# Side-chain substitutions in a minibinder against a bacterial arylesterase

The target is a bacterial arylesterase, an enzyme that hydrolyzes aromatic esters. Its site for the binder combines helices and loops, with nonpolar side chains lying beside charged groups and exposed backbone.

Target sequence: MRIRPRQIPRRLLAAGALLVALTACTDERPDPTHSDPTPSAEGAAAAETTPARPRVVVLGDSITAGLGLPPREAFPAVLQQRLDEAGYDFEVVAAGVSGDTSAGGLRRLDWVLEGDVRILVLELGGNDGLRGLTVKQMKQNLDAIIERTEARGIDVLLCGMEAPANFGASYTADFRRAFQDLARARDVPLLPFVLEGVAGVTALNQPDGIHPNAEGARRVADNVWKMLEPMLAPAAAS

Starting binder, 78 residues: MRLSRRERRKAERAFRKSVRRIAKQHGMSEEEASRLLAELEELMARILEASRGVPLTNRDIWQLLLGVWAIVMPGLRI

Co-folded model of the target and the binder:
Amino acid sequence: MRIRPRQIPRRLLAAGALLVALTACTDERPDPTHSDPTPSAEGAAAAETTPARPRVVVLGDSITAGLGLPPREAFPAVLQQRLDEAGYDFEVVAAGVSGDTSAGGLRRLDWVLEGDVRILVLELGGNDGLRGLTVKQMKQNLDAIIERTEARGIDVLLCGMEAPANFGASYTADFRRAFQDLARARDVPLLPFVLEGVAGVTALNQPDGIHPNAEGARRVADNVWKMLEPMLAPAAAS
Amino acid sequence: MRLSRRERRKAERAFRKSVRRIAKQHGMSEEEASRLLAELEELMARILEASRGVPLTNRDIWQLLLGVWAIVMPGLRI
């Protein structure tokens, strides 16, 4: 039995957000005053007139796909802008699938690692948490993704996520710990929470309160960029 | 900011009234609305206990927002 009209969820989400506001103060701090930078559209016009660039692949869910945004505003596209502005000759490949779980990411891993992939940015687990799938299964799937990626000589940046509170404190603690455990066991960098500074900030999210808007996506990209850029630096030494 | 016991009870009554009004406007039965309200209040109680004496973080707020999402739109994915 399903709840039917789509409008009901939005009003009940607003009621839930009101309940959260009654118990917390979340400081809303947009970036200071400046307009978004004008995107530089580098047209890749014709066939193979330039050599293929090494790749950073972002394997993720709706956060990576930029659900509700034009593709150019999704955080992988913003990462491309940061790379270009900083002078790195890399292509960012957005491999987000809305609704994807860690299992879904594992199933398509070979496809997303085709080409000259140097770094995998791994942004999955949110849907495992939403569905209440076991933390053990999520951890095993993410571990398999990291292991197979590293076996190809590709570096991994792991992006952490948080589970819904309604599954209980033990589940949410285990969920958070899984990312920490994986990063330690595989010796890979961890961005502890990919939505840091974005989650709960009304000005940075779409009306559903869950998916970042364009400015929120830029903040997500900045969170990732701080961890990603040091992984690129050895190539600049030439 | 710290609310008195009286102020907190007043805010809780206003919240319950608001949730029931919205549920009724969208065709939920009294039983469905009561169940929804109980789940939302239980979720809030868990967050308040976990944050005892410490302000809620972005991570805490995300956990709560996802919890609300899971309650009001079962089966929805991100």
């Amino acid at each position: 039995m399903r709840i039917r009209p789509r409008q009901i969820p939005r009003r009940l989400l607003a009621a839930g957000a009101l309940l959260v506001a009654l118990t917390a103060c979340t400081d809303e701090r947009p970036d200071p005053t400046h307009s978004d930078p004008t995107p530089s559209a580098e047209g890749a016009a014709a066939a193979e007139t330039t050599p293929a660039r090494p790749r950073v692949v972002v394997l993720g869910d709706s956060i990576t796909a930029g659900l509700g945004l034009p593709p150019r505003e999704a955080f992988p596209a913003v990462l491309q802008q940061r790379l270009d502005e900083a002078g790195y000759d890399f292509e960012v490949v957005a491999a987000g699938v809305s609704g994807d779980t860690s299992a879904g990411g594992l199933r398509r891993l070979d496809w997303v690692l085709e080409g000259d992939v140097r770094i995998l940015v791994l942004e999955l687990g949110g849907n495992d948490g939403l569905r209440g799938l076991t933390v053990k299964q999520m951890k095993q799937n993410l571990d398999a993704i990291i292991e197979r990626t590293e076996a190809r000589g590709i570096d991994v940046l792991l992006c952490g996520m948080e589970a819904p509170a309604n599954f209980g404190a033990s589940y949410t603690a285990d969920f958070r710990r899984a990312f920490q455990d994986l990063a330690r066991a595989r010796d890979v960098p961890l961005l502890p929470f990919v939505l840091e500074g974005v989650a709960g900030v009304t000005a940075l999210n779409q009306p559903d309160g869950i998916h970042p808007n364009a400015e929120g996506a830029r903040r997500v990209a900045d969170n990732v960029w701080k961890m990603l850029e040091p992984m690129l630096a050895p190539a600049a030494a030439s | 900011m710290r609310l008195s016991r009286r102020e907190r009870r007043k805010a809780e009554r206003a919240f319950r009234k608001s949730v029931r009004r919205i549920a009724k406007q969208h065709g939920m039965s009294e039983e469905e609305a009561s169940r929804l309200l109980a789940e939302l209040e239980e979720l809030m109680a868990r967050i308040l206990e976990a944050s005892r004496g410490v302000p809620l973080t972005n991570r805490d707020i995300w956990q709560l927002l996802l919890g609300v999402w899971a309650i009001v739109m079962p089966g929805l994915r991100i």

At the start, binder helices 1 and 2 lie mainly against the target's N-terminal segment. Helix 3 meets a patch around target M161, F193 and I210, and the binder's tail reaches target G99, N127 and L130.

All structures here are computed, so every effect on binding is a prediction rather than a measurement. Each candidate is made from, and compared with, the best design so far, called the working design.

## Candidate 1: M44→I and W62→I

Problem: What happens with isoleucine at these positions in helices 2 and 3?

Solution: The pair is predicted to diminish binding greatly. Binder M44 originally touches target L19, V20 and T23, while binder W62 covers target M161, E162, F193, L195, A199 and I210. The variant cannot be placed reliably, and neither substitution can be blamed alone.

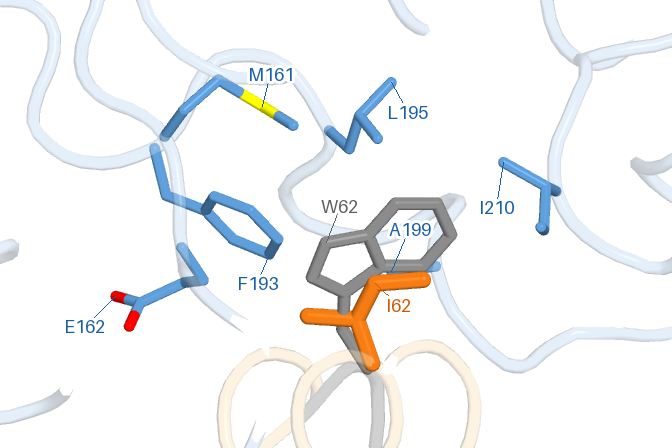
W62→I beside target M161, F193 and I210, with the old side chain gray, the new one orange and target residues blue. These views use one predicted model apiece and draw its polar contacts as dashes; only those that persist from model to model count as bonds in the text.

## Candidate 2: R21→V

Problem: How does valine compare with arginine at this helix 1 position?

Solution: R21→V outperforms by a wide margin in silico and enters the working design. Arginine has no stable partner, whereas valine rests on target P207. The binder shifts, bringing its I22 to target P207 and D208 and its Q25 to target L67, while some N-terminal target contacts lapse. A compact nonpolar group probably suits these loops better than a long, charged one.

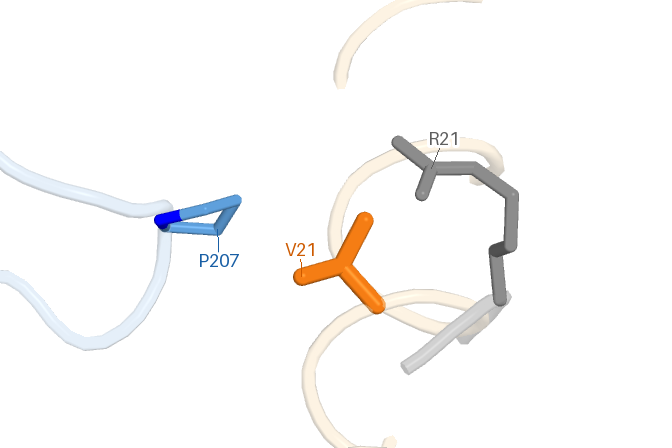
R21→V near target P207, with the old binder superimposed on the new pose.

## Candidate 3: W62→Y

Problem: Does exchanging one aromatic ring for another in helix 3 matter?

Solution: W62→Y leaves predicted binding about the same and is not adopted. Tyrosine gives up target M161 and a hydrogen bond to the backbone of target E162, but covers the rest of the patch. Binder Q63 gains a hydrogen bond to the backbone of target A163, which may compensate.

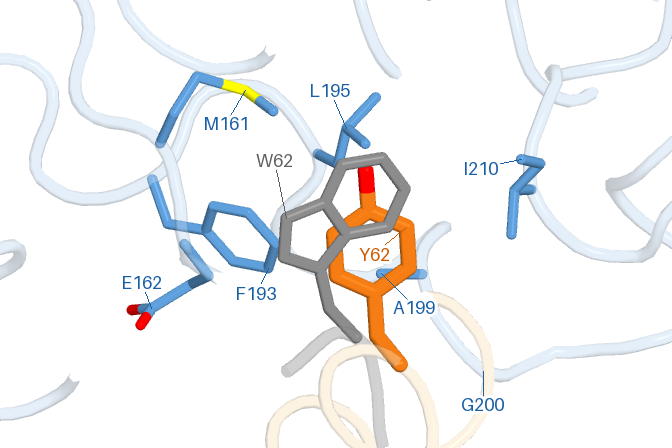
W62→Y among target M161, E162, F193 and I210.

## Candidate 4: L65→Y

Problem: What follows when a helix 3 leucine becomes tyrosine?

Solution: L65→Y is predicted to boost binding and is carried forward. Leucine touches target G209, while tyrosine also reaches I210. Helix 1 resettles, with binder A14 replacing V21 and I22 against target P207. Binder V21 moves to target L67, and binder K17 hydrogen-bonds to the backbone of target G68. Both the broader ring and the new seating may contribute.

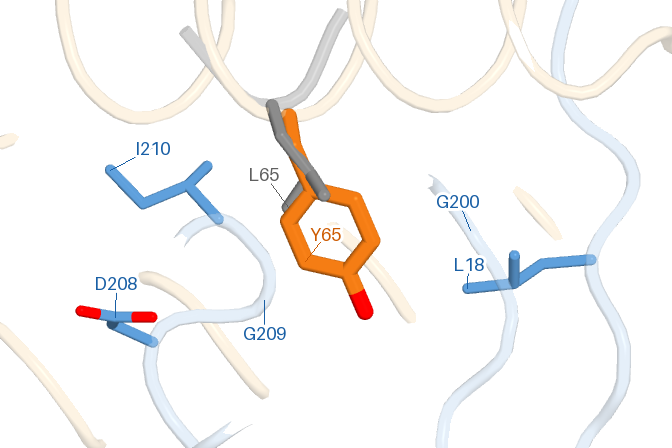
L65→Y beside target D208, G209 and I210.

## Candidate 5: V54→A and L76→S

Problem: What is the effect of shrinking two nonpolar loop residues?

Solution: The calculation strongly disfavors the pair. Binder position 54 has no lasting contact in either form. Binder L76 lies against target L130, but serine only grazes L130 and R29, and helix 1 loses contacts with target P207 and G68. Lost nonpolar packing is a plausible cause, though the alanine may also matter.

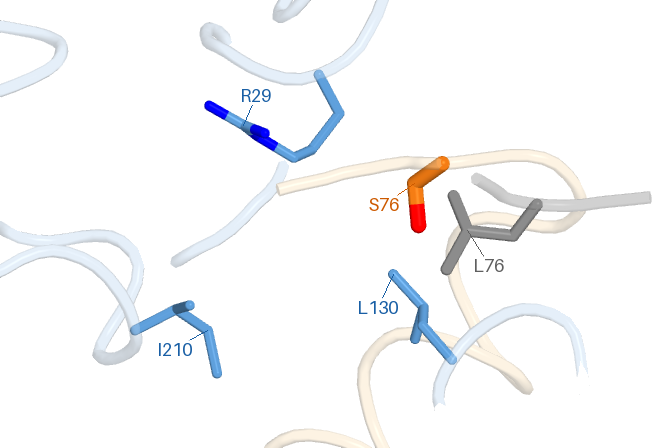
L76→S near target R29, L130 and I210.

## Candidate 6: R77→A and I78→Q

Problem: How does the binder fare with alanine and glutamine ending its tail?

Solution: This candidate underperforms in silico. Binder R77 and I78 both contact target G99, and the isoleucine also nestles against target G126, L130 and H211. After substitution, alanine only brushes target L130 and R131, and position 78 trades backbone hydrogen bonds with target G99 and N127 for bonding to R131. The tail appears to lose its anchorage.

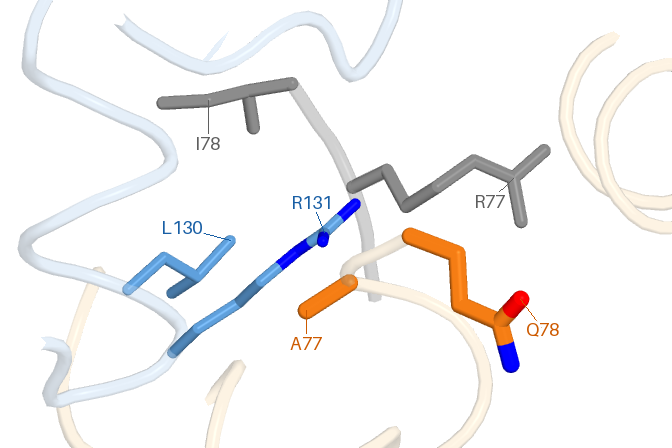
R77→A and I78→Q near target L130 and R131, with the old binder superimposed on the new pose.

## Candidate 7: L76→D and I78→Q

Problem: What if that glutamine is paired with aspartate at position 76?

Solution: The combination is predicted to diminish binding. Aspartate loses leucine's contact with target L130, and glutamine merely skims target L130 and R131, without isoleucine's backbone hydrogen bonds. Polar groups seem poorly matched to this leucine surface, although neither substitution is tested alone.

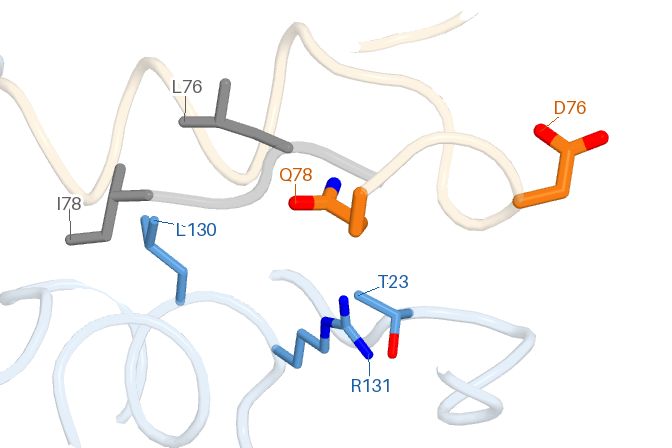
L76→D and I78→Q near target T23, L130 and R131, with the old binder overlaid on the new pose.

## Candidate 8: W62→N

Problem: How does a small amide compare with tryptophan in helix 3?

Solution: W62→N is roughly neutral in the calculation, so tryptophan stays. Of the original patch, asparagine retains only target F193 and A199. Binder R59 gains a hydrogen bond to the backbone of target P192, and binder Q63 bonds to target E162 instead of A163. These adjustments may offset the lost packing.

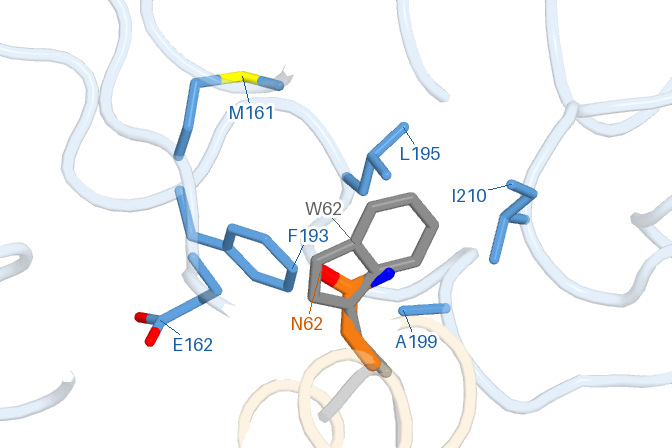
W62→N among target M161, F193, A199 and I210.

## Candidate 9: I47→N and S51→A

Problem: What do asparagine and alanine do together in helix 2?

Solution: They underperform severely in silico. In the working design, binder I47 touches target I8, while binder S51 has no regular partner. No dependable bound arrangement emerges for the variant. Asparagine might disrupt nonpolar packing or the helix itself, but its effect cannot be separated from the alanine's.

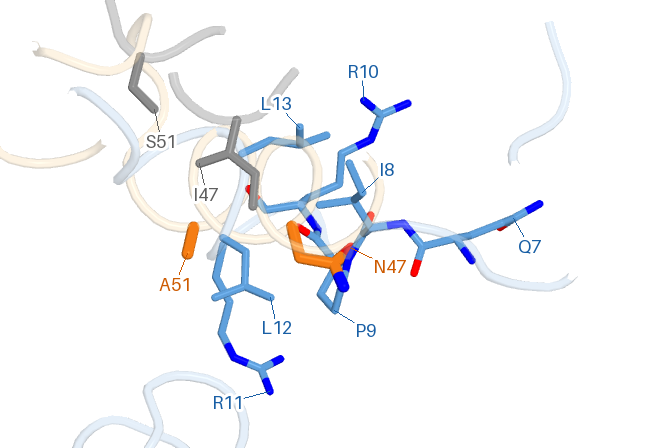
I47→N and S51→A near target I8, R11 and L12, with the variant overlaid on the earlier design's pose.

## Candidate 10: A11→F

Problem: What comes of placing a phenyl ring early in helix 1?

Solution: A11→F is disfavored by the calculation. Neither side chain holds a consistent contact with the target. The pose shifts, but the contacts do not explain the result.

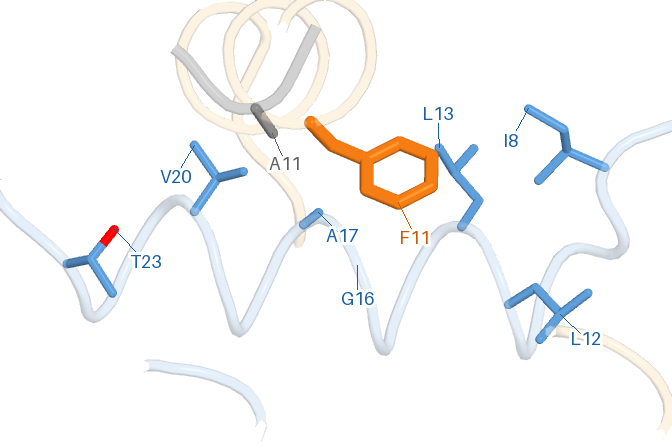
A11→F with target L12, L13 and V20.

## Candidate 11: Y65→Q

Problem: What changes when glutamine replaces this helix 3 tyrosine?

Solution: Y65→Q is predicted to diminish binding sharply. Tyrosine sits against target G209 and I210, which glutamine scarcely reaches. Helix 1 also loses the seating that arrived with tyrosine, and binder V21 and I22 return to target P207. The reversal suggests that the ring helps position the whole binder.

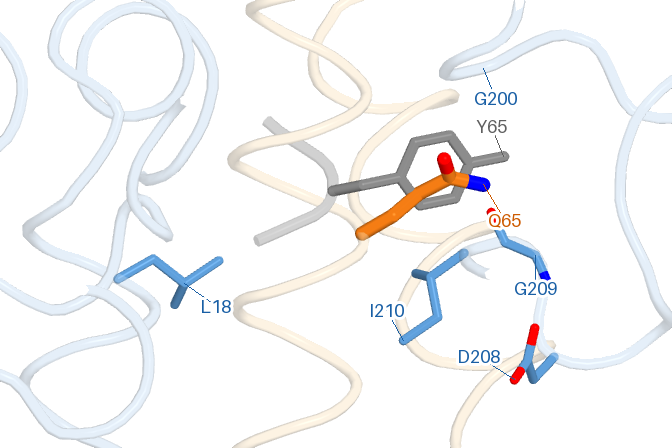
Y65→Q beside target G200, G209 and I210.

## Candidate 12: I78→Y

Problem: How does tyrosine perform as the binder's C-terminal residue?

Solution: I78→Y is heavily disfavored by the calculation. Tyrosine keeps the backbone hydrogen bonds to target G99 and N127, loses target H211, and reaches target D61, S62, I63, M161, L195 and I210. However, the binder adopts a different pose. Fitting the larger ring may compromise the wider interface, so added contacts need not mean improvement.

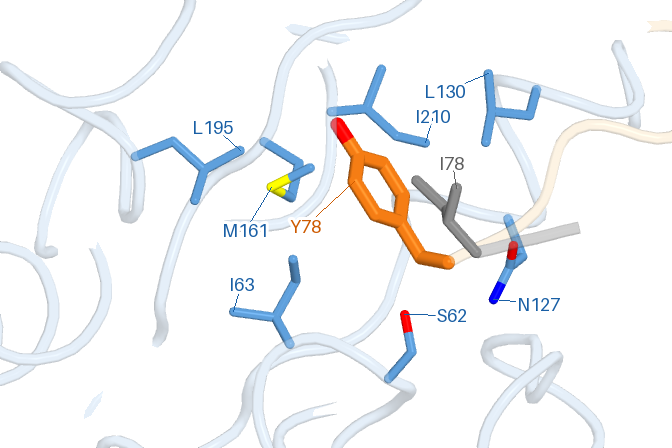
I78→Y among target S62, I63, N127, L130 and M161.

## Candidate 13: R13→Y

Problem: Does trading a helix 1 charge for an aromatic ring matter?

Solution: R13→Y makes little computed difference and is not kept. Neither residue engages the target steadily, which may explain the tolerance. Binder L64 picks up target L19 without evident benefit.

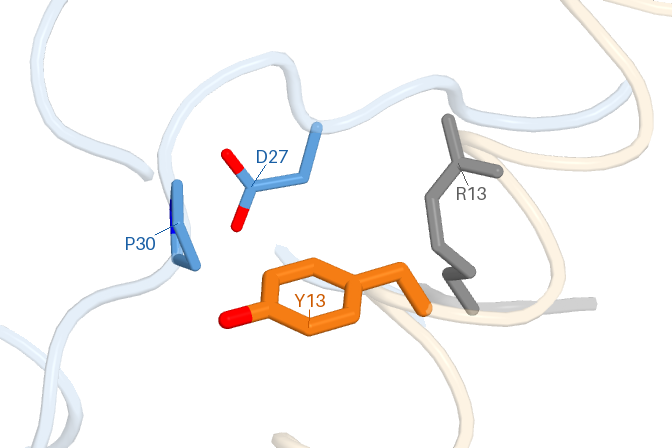
R13→Y with target D27 and P30.

## Candidate 14: W62→Y and R77→P

Problem: What happens when tyrosine in helix 3 accompanies proline in the tail?

Solution: The pair outperforms in silico, and both substitutions join the working design. Tyrosine covers the same patch as tryptophan, without the hydrogen bond to the backbone of target E162. Binder Q63 now hydrogen-bonds to that glutamate. Proline, like arginine, touches target G99 and may stiffen the tail. The earlier neutral result for W62→Y points toward proline or the combination, but that comparison predates binder Y65, so the credit remains uncertain.

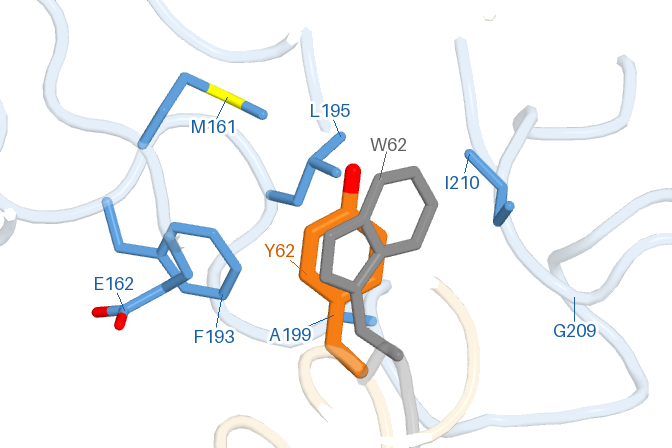
W62→Y among target M161, E162, F193 and L195.

## Candidate 15: A14→L

Problem: What does a longer nonpolar side chain do at this helix 1 position?

Solution: A14→L is predicted to diminish binding substantially. Alanine fits against target P207, whereas leucine finds no stable contact, and binder L37 loses that proline too. The spot probably has room for only a small side chain.

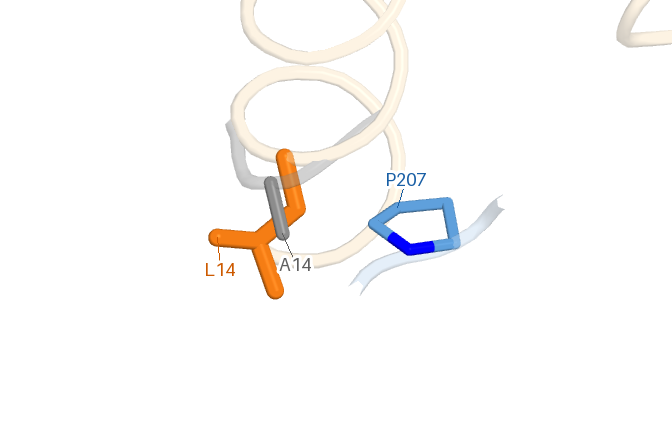
A14→L near target P207.

## Candidate 16: Q25→R and V68→A

Problem: How do arginine in helix 1 and alanine in helix 3 fare together?

Solution: They roughly match the working design in silico and are not adopted. Arginine keeps glutamine's contact with target L67 and adds packing and a backbone hydrogen bond at target S98. Binder position 68 has no persistent contact either way. Binder R59 loses its salt bridge to target E196, possibly cancelling any gain.

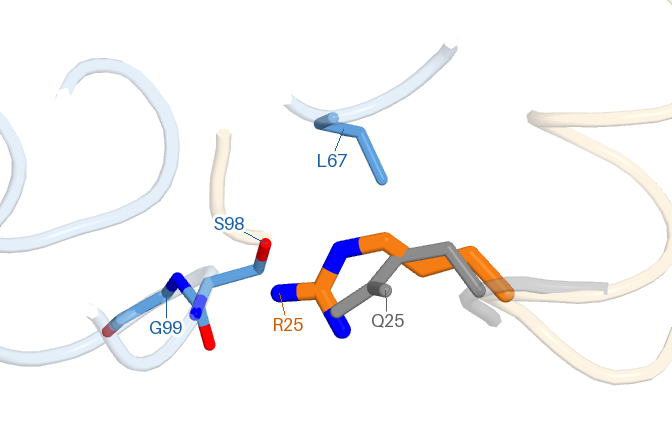
Q25→R beside target L67, S98 and G99.

## Candidate 17: R46→V

Problem: What results from replacing a helix 2 arginine with valine?

Solution: R46→V leaves predicted binding essentially unchanged, so arginine stays. Arginine leans on target I8, while valine only brushes target A15. This particular contact appears dispensable.

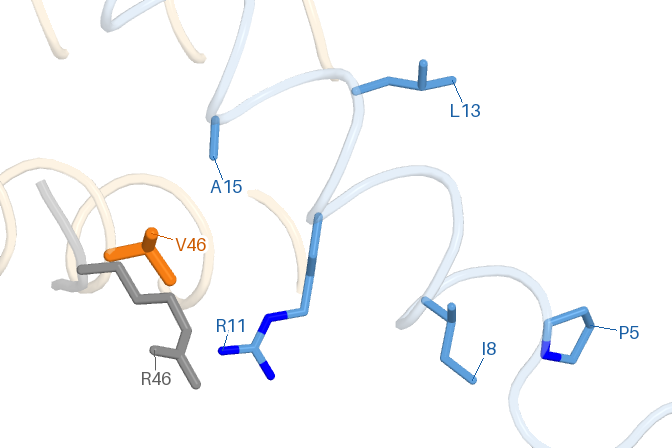
R46→V near target I8, R11 and A15.

## The design with R21→V, W62→Y, L65→Y and R77→P

Candidate 14 is the best overall. It far outperforms the starting binder in silico, and its interface is modelled with confidence.

Final sequence: MRLSRRERRKAERAFRKSVRVIAKQHGMSEEEASRLLAELEELMARILEASRGVPLTNRDIYQLYLGVWAIVMPGLPI

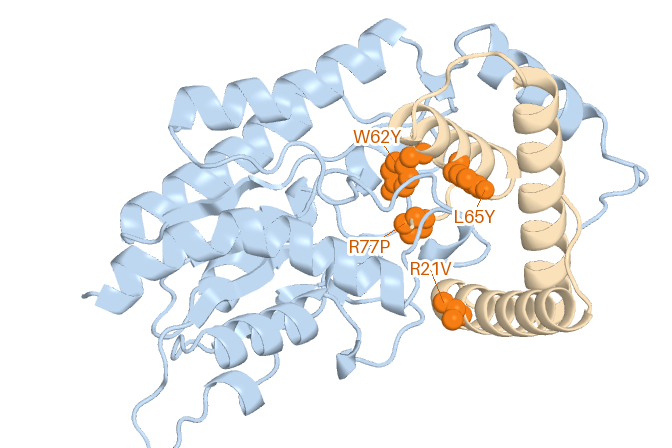
The whole final complex, with the target pale blue, the binder pale orange and side chains that differ from the start as orange spheres.

## What this target wants from a binder

In binder helix 1, the predictions favor compact nonpolar side chains: alanine at 14 against target P207, and valine at 21 against target L67 and G68. In helix 3, they favor tyrosine at 65, over leucine or glutamine, beside target D208 and G209. Binder position 62 is more permissive, since tryptophan and tyrosine both cover the patch around target F193 and even asparagine is tolerated.

Other helix 3 residues support the modelled interface but are untested. Binder R59 forms salt bridges with target E162 and E196, binder Q63 hydrogen-bonds to target E162 and A165, and binder L66 and W69 lie against target I210.

In the tail, the predictions favor leucine at 76, proline at 77 (tested only alongside binder Y62) and isoleucine at 78, whose backbone bonds to target G99 and N127 while it packs against L130.

They disfavor extra bulk at binder positions 11, 14 and 78, and the paired substitutions that make 76 or 78 polar. They also argue against M44→I with W62→I, and I47→N with S51→A, although the responsible member of each pair is unresolved.